The target is a sigma factor from Eubacteriales, or possibly one domain of it. Sigma factors direct bacterial RNA polymerase to promoters.

Target sequence: MGYSQSALVEGIKNKDVLAYEYMINKYTKTIYCLAYNILCQSLNREDIEECVSDVFLDAWVKINDFDQEKGNFRTWLLILTKCKALIYKRKKVLQMLLLSKD

Starting nanobody: QVQLVESGGGLVQPGGSLRLSCAASRSISRILAMGWYRQAPGKERESVASHLSSSNVLYADSVKGRFTISRDNAKNTVYLQMNSLKPEDTAVYYCTTYTLEEFDWSWGQGTQVTVSS

The two are predicted to dock like this:
């Protein structure tokens, strides 16, 4: 592994481009698969891709919320993914409910 | 597969400017990230600038304030504006993208930038 967890987290905190690239290369498939599993019956591919992009932005912006003394970075990313995907799914469900009323 | 073609390199004097272009074969909106790398002779490849899918842009410390990355989704093109060039900026510059279809980085052929008096 090219980064330890602490080195990767520190790189993201320092906005290091190499840390960003490593995070994308390491985690995109895992994040995409989880988002797809949650959203594939509700949303098209473009929306799922947008969700994945938002997860990485959230991780980048919210890195100071991650406590590496208490948790695993991969697990934290998966939590962000699940939360973001459920937000996307709830927006679609609300749209469907509004269309079905009347 | 995304095809990437760089252009705009050349020879400039210290303090000069160049604008690099990278044309992509398909819509940039399906690309998670785009960026520029460089490799000088006898040195490891290094990241120069990266454009995230949102409003965030990342720069290497050595180029902050001098280089600007941008993209034009309508033209499927990423740009690197390089100002106040120094001899240490001499390198082959590569455009790169990461796509969600392939889960990997694609690379252009590179364009030479030479800064010397």
């Amino acid at each position: 592994m090219g980064y330890s967890q602490s080195a990767l987290v520190e790189g993201i905190k320092n906005k290091d481009v190499l840390a960003y690239e490593y995070m994308i290369n390491k985690y995109t498939k895992t994040i995409y698969c989880l988002a797809y599993n949650i959203l594939c019956q509700s949303l098209n591919r473009e929306d799922i891709e947008e969700c994945v992009s938002d997860v990485f932005l959230d991780a980048w912006v919210k890195i100071n919320d991650f406590d590496q003394e208490k948790g695993n970075f991969r697990t934290w990313l998966l939590i962000l993914t699940k939360c973001k995907a459920l937000i996307y799914k709830r927006k679609k469900v609300l749209q469907m409910l509004l269309l079905s009323k009347d | 597969q995304v095809q990437l073609v760089e252009s705009g390199g050349g020879l400039v004097q210290p303090g000069g400017s160049l604008r690099l272009s990278c044309a992509a074969s398909r819509s940039i909106s399906r690309i998670l990230a785009m960026g520029w790398y460089r490799q000088a002779p006898g040195k490891e490849r290094e990241s120069v600038a990266s454009h995230l899918s949102s409003s965030n842009v990342l720069y290497a410390d050595s180029v902050k304030g001098r280089f600007t990355i941008s993209r034009d989704n309508a033209k499927n093109t990423v740009y690197l504006q390089m100002n106040s060039l120094k001899p240490e900026d001499t390198a082959v510059y590569y455009c790169t993208t990461y796509t969600l279809e392939e889960f990997d980085w694609s690379w252009g052929q590179g364009t030479q930038v030479t800064v010397s008096s």

The site is mostly helical and mixes hydrophobic side chains, such as Ile24, Phe56 and Trp60, with charged ones, such as Glu21, Arg45 and Glu49. Numbering is sequential along each chain, not by an antibody scheme. All structures and binding changes here are computed, not measured.

## Serine 53 to alanine

Taken alone, serine 53 to alanine in CDR2 may well bind more tightly than the starting design, by prediction. The serine hydrogen-bonds to the target's own Ser53, which alanine only grazes. That bond seems dispensable, though the contacts do not explain the gain. This candidate becomes the working design.

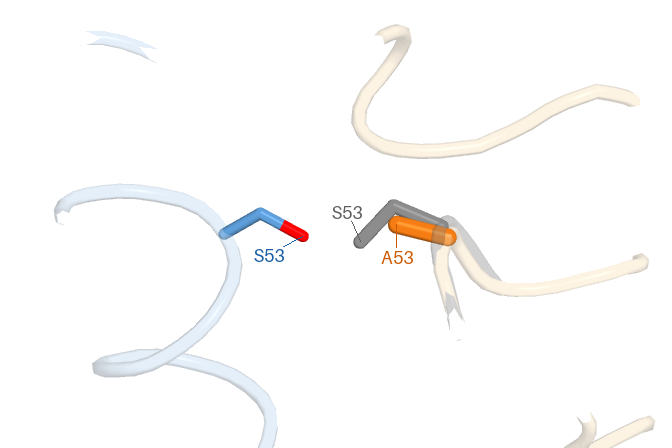
Serine 53 to alanine beside target Ser53, with the old side chain gray, the new one orange and target residues blue. Here and below, any dashes link polar atoms that lie close in one sampled model; some don't hold up in repeat predictions, and the text doesn't count them.

## Leucine 100 to threonine

Changing leucine 100 to threonine in CDR3 hurts predicted binding. Leucine packs on target Glu49. Threonine keeps that contact, reaches Tyr32, and hydrogen-bonds to Glu49 and, through its backbone, Arg45. However, binder Leu32 and Leu58 lose target Ile24 and Val17 respectively, and the new bonds apparently cannot compensate. Leucine stays.

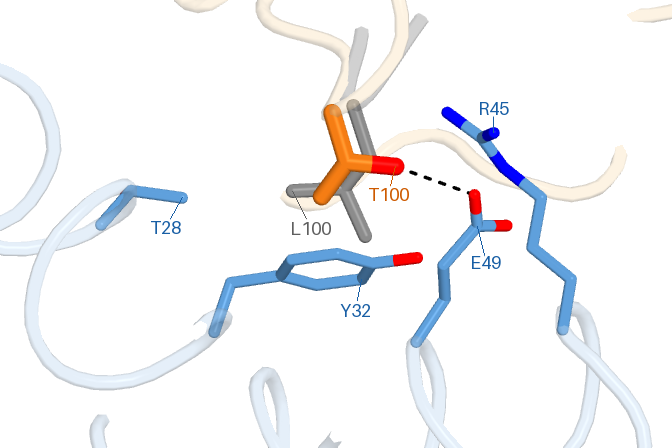
Leucine 100 to threonine with target Thr28, Tyr32, Arg45 and Glu49.

## Tyrosine 98 to threonine

With tyrosine 98 to threonine in CDR3, predicted binding worsens sharply. The tyrosine lies against target Ile24 and Thr28, a span that threonine is probably too short to cover. The candidate cannot be placed reliably and is dropped.

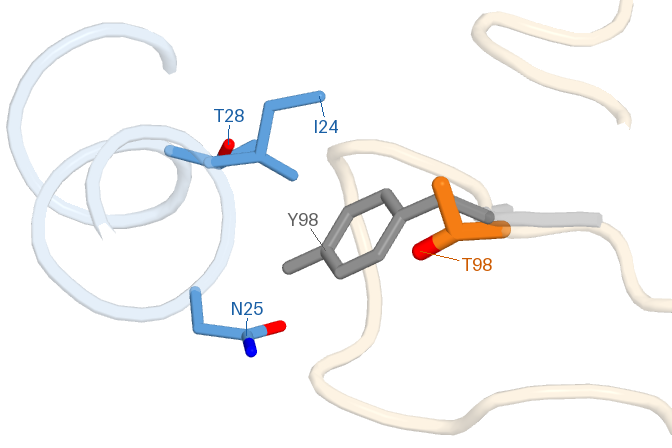
Tyrosine 98 to threonine, overlaid on the earlier pose, with target Ile24, Asn25 and Thr28.

## Arginine 30 to asparagine

Owing to arginine 30 to asparagine in CDR1, the modelled complex strengthens. Arginine rests on target Glu46 without a salt bridge, while asparagine rests on Glu50. A compact polar group may fit this acidic edge better, even though binder Ser47 loses its hydrogen bond to target Glu21. Asn30 is carried forward.

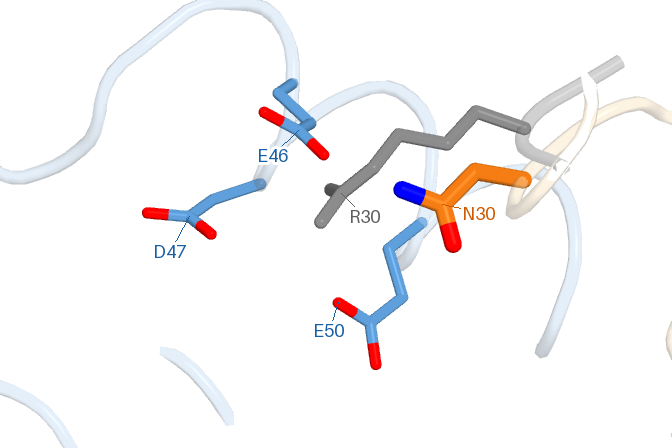
Arginine 30 to asparagine with target Glu46, Asp47 and Glu50.

## Phenylalanine 103 to tryptophan

The candidate with phenylalanine 103 to tryptophan in CDR3 is expected to bind less tightly than the working design. Both rings pack on target Thr28, Lys29 and Tyr32, so the contacts leave the loss unexplained. The larger ring may simply fit less well, and phenylalanine stays.

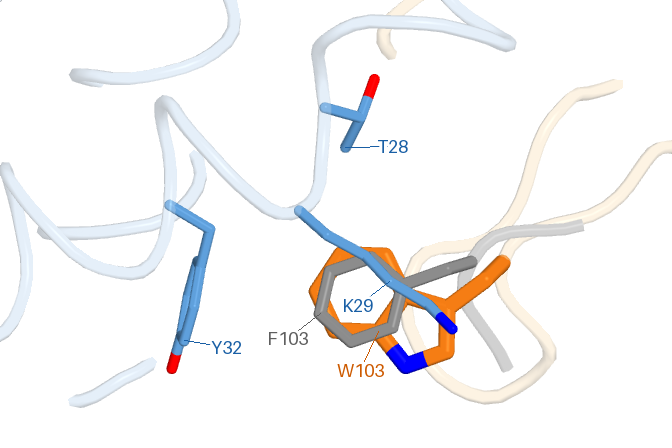
Phenylalanine 103 to tryptophan with target Thr28, Lys29 and Tyr32.

## Phenylalanine 103 to asparagine

Changing phenylalanine 103 to asparagine badly hurts predicted binding, and no dependable pose emerges. A small amide presumably cannot replace the ring's broad nonpolar contact with target Thr28, Lys29 and Tyr32. The working design stands.

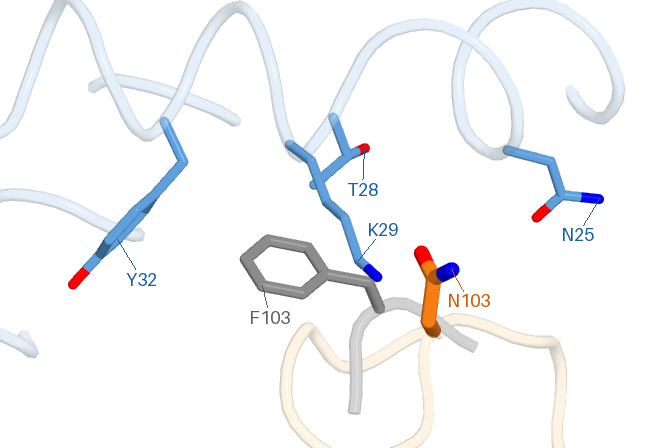
Phenylalanine 103 to asparagine with target Asn25, Thr28, Lys29 and Tyr32.

## Positions 32, 50, 53 and 98

This candidate combines leucine 32 to isoleucine, serine 50 to threonine, alanine 53 to serine and tyrosine 98 to methionine, and predicted binding worsens greatly. In the working design, Leu32 in CDR1 sits among target Ile24, Thr28, Val52, Ser53 and Phe56. Binder Ser50 brushes target Val17 and Glu21, Ala53 meets Leu57, and Tyr98 covers Ile24 and Thr28. The candidate has no reliable pose, and no single replacement can be blamed. None is kept.

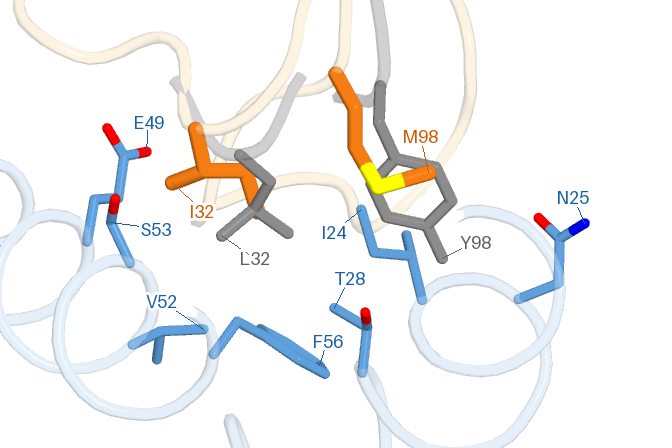
Leucine 32 to isoleucine and tyrosine 98 to methionine, overlaid on the earlier pose, with target Ile24, Thr28, Val52, Ser53 and Phe56.

## Asparagine 56 to isoleucine

Asparagine 56 to isoleucine in CDR2 strengthens the modelled complex. Asparagine only skims target Leu57, Trp60 and Val61, whereas isoleucine packs on Leu57 and Trp60, plausibly burying more of this hydrophobic patch. Binder Leu100 also gains target Val52, and binder Glu101 no longer crowds the like charge of target Glu49. Ile56 joins the working design.

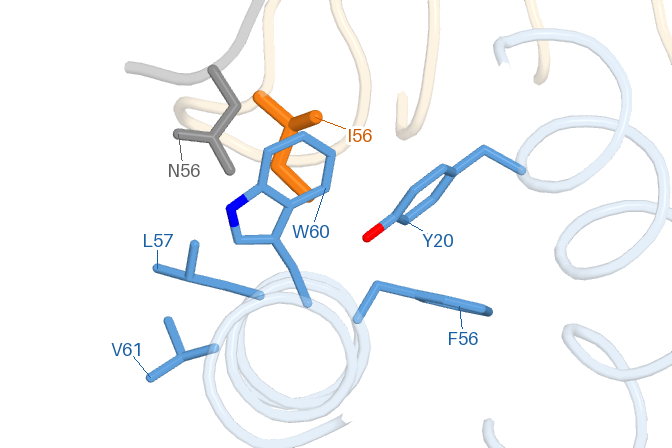
Asparagine 56 to isoleucine with target Tyr20, Phe56, Leu57, Trp60 and Val61.

## Leucine 58 to asparagine

Taken alone, leucine 58 to asparagine in CDR2 is predicted to bind about as tightly as the working design. Leucine contacts target Lys15, Val17, Tyr20 and Trp60, while asparagine just brushes the first two. New contacts from binder Asn30 to target Glu46, Glu49 and Glu50 may offset the loss. With no clear gain, leucine stays.

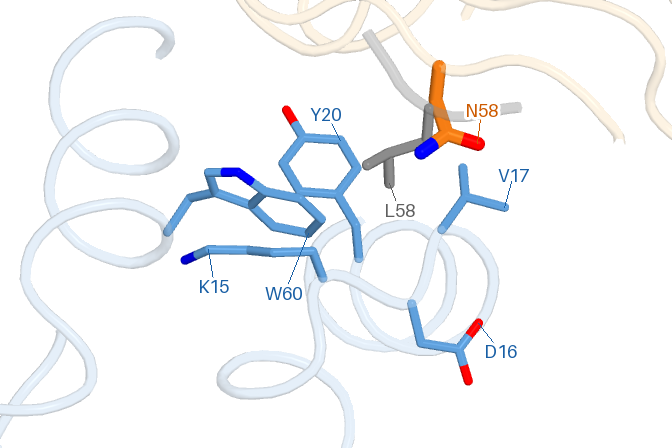
Leucine 58 to asparagine with target Lys15, Val17, Tyr20 and Trp60.

## Leucine 32 to serine

Changing leucine 32 to serine severely hurts predicted binding. Leucine packs on target Ile24, Thr28, Ser53 and Phe56, but serine makes only a backbone hydrogen bond to Tyr20. It likely leaves a hollow at the centre of the interface, which a new salt bridge from binder Glu101 to target Arg45 does not make up for. Leu32 is retained.

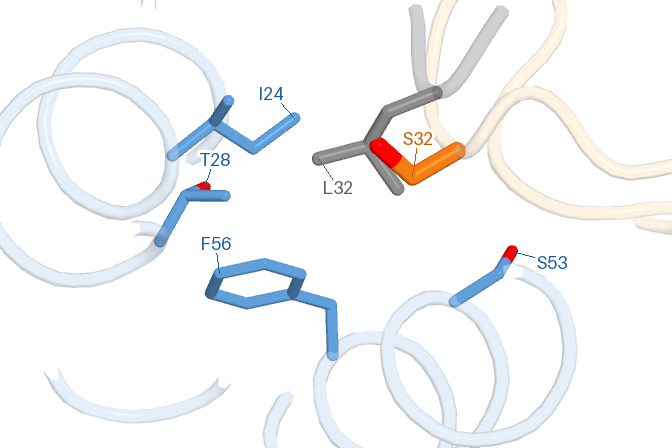
Leucine 32 to serine with target Ile24, Thr28, Ser53 and Phe56.

## Tyrosine 98 to glutamine

With tyrosine 98 to glutamine, predicted binding falls steeply and the pose becomes uncertain. Glutamine is longer than threonine yet also fares poorly, suggesting that target Ile24 and Thr28 need the ring's flat surface as well as its reach. Tyrosine stays.

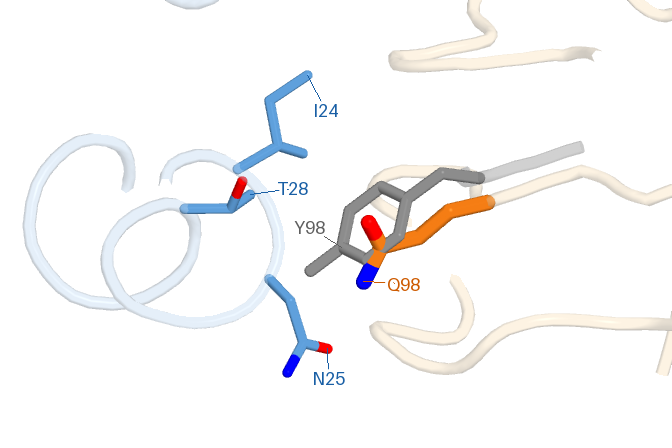
Tyrosine 98 to glutamine with target Ile24, Asn25 and Thr28.

## Phenylalanine 103 to glutamate

Owing to phenylalanine 103 to glutamate, the modelled complex weakens greatly. Glutamate loses target Thr28 and Tyr32 and scarcely reaches Lys29, forming no salt bridge with it. The lysine seems more useful here as a packing surface than as a charge. The candidate is set aside.

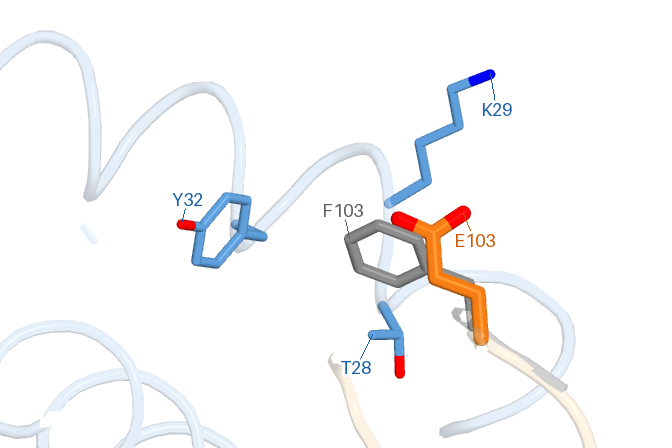
Phenylalanine 103 to glutamate with target Thr28, Lys29 and Tyr32.

## Serine 50 to aspartate

The candidate with serine 50 to aspartate in CDR2 is expected to bind far less tightly. Serine hydrogen-bonds to target Glu21, and aspartate would put a negative charge beside that carboxylate. Repulsion is a likely cause, though there is no trustworthy pose to confirm it. Serine stays.

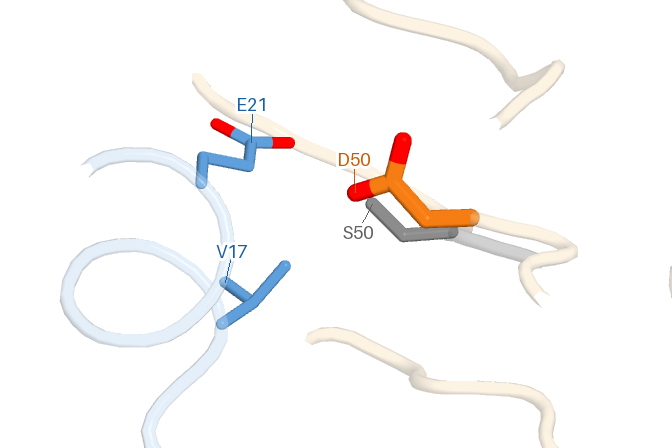
Serine 50 to aspartate, overlaid on the earlier pose, with target Val17 and Glu21.

## Phenylalanine 103 to serine

Changing phenylalanine 103 to serine does great harm to predicted binding. Serine keeps target Lys29 but gives up Thr28 and Tyr32. Together with the other replacements here, this points to a surface that wants a ring of about phenylalanine's size. Phe103 remains.

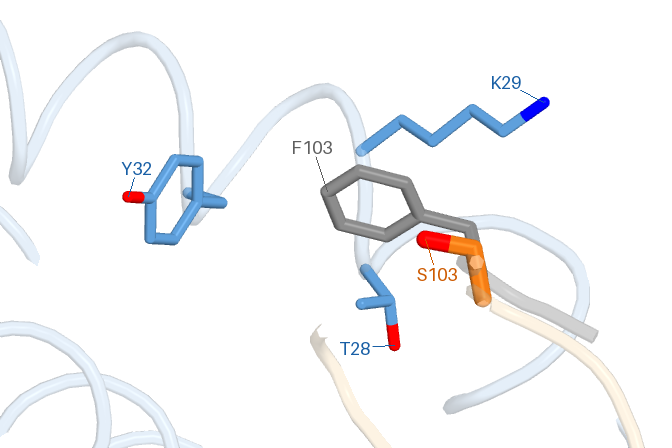
Phenylalanine 103 to serine with target Thr28, Lys29 and Tyr32.

## Positions 31, 99, 100 and 101

This candidate combines isoleucine 31 to alanine, threonine 99 to leucine, leucine 100 to isoleucine and glutamate 101 to serine, and predicted binding improves greatly. Ile100 keeps leucine's packing on target Glu49 and Val52 and adds Thr28 and Tyr32, while losing a backbone hydrogen bond to Arg45. Ser101 grazes target Arg45 and Glu49, removing a negative charge near the latter. Ala31 makes slight new contact with target Ser53, and position 99 has no steady contact before or after. Binder Asn30 also engages target Glu46, Glu49 and Glu50.

Broader packing and reduced charge are plausible causes, but no replacement is isolated. All four are carried forward.

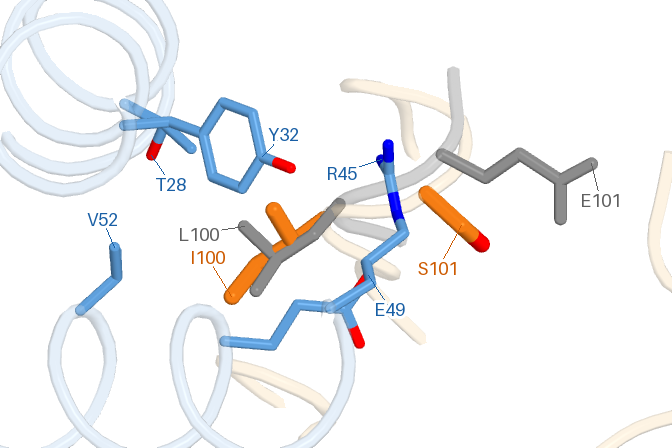
Leucine 100 to isoleucine and glutamate 101 to serine with target Thr28, Tyr32, Arg45, Glu49 and Val52.

## Isoleucine 56 to asparagine

Isoleucine 56 to asparagine weakens the modelled complex. Packing on target Leu57 and Trp60 fades to a light touch, and binder Ala53 loses target Leu57 too. This mirrors the earlier exchange and supports a hydrophobic side chain here. Ile56 stays.

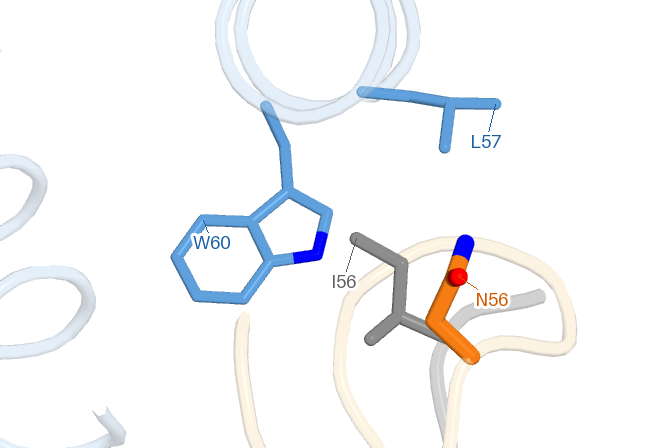
Isoleucine 56 to asparagine with target Leu57 and Trp60.

## The resulting design

The best design carries Asn30, Ala31, Ala53, Ile56, Leu99, Ile100 and Ser101. It has a confidently modelled interface and is predicted to bind far better than the start.

Final nanobody: QVQLVESGGGLVQPGGSLRLSCAASRSISNALAMGWYRQAPGKERESVASHLASSIVLYADSVKGRFTISRDNAKNTVYLQMNSLKPEDTAVYYCTTYLISEFDWSWGQGTQVTVSS

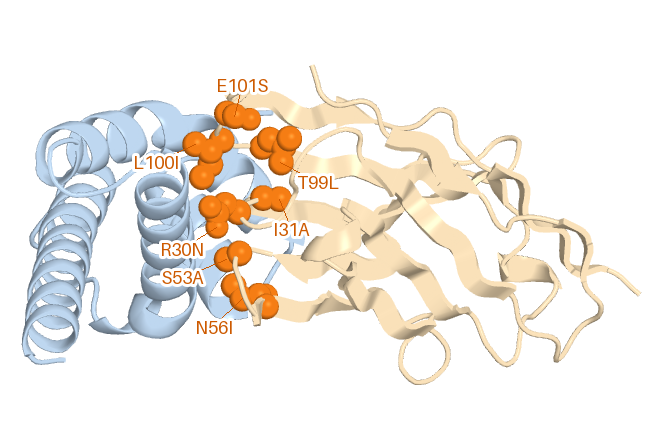
The whole final complex, with the target pale blue, the binder pale orange and side chains that differ from the start as orange spheres.

## What the target wants

The predictions favor a nonpolar core built on three binder positions: leucine at 32 against target Ile24 and Phe56, tyrosine at 98 over Ile24 and Thr28, and phenylalanine at 103 across Thr28, Lys29 and Tyr32. Around it, they favor isoleucine at 56 on target Leu57 and Trp60, alanine at 53, and asparagine at 30 by the acidic edge. Position 100 appears to suit an aliphatic side chain, though isoleucine there and serine at 101 are supported only as part of a group. Position 58 tolerates asparagine.

They argue against small or polar side chains at 32, 98 and 103, tryptophan at 103, and aspartate at 50 beside target Glu21. In these candidates, an added hydrogen bond or salt bridge does not repay lost hydrophobic packing.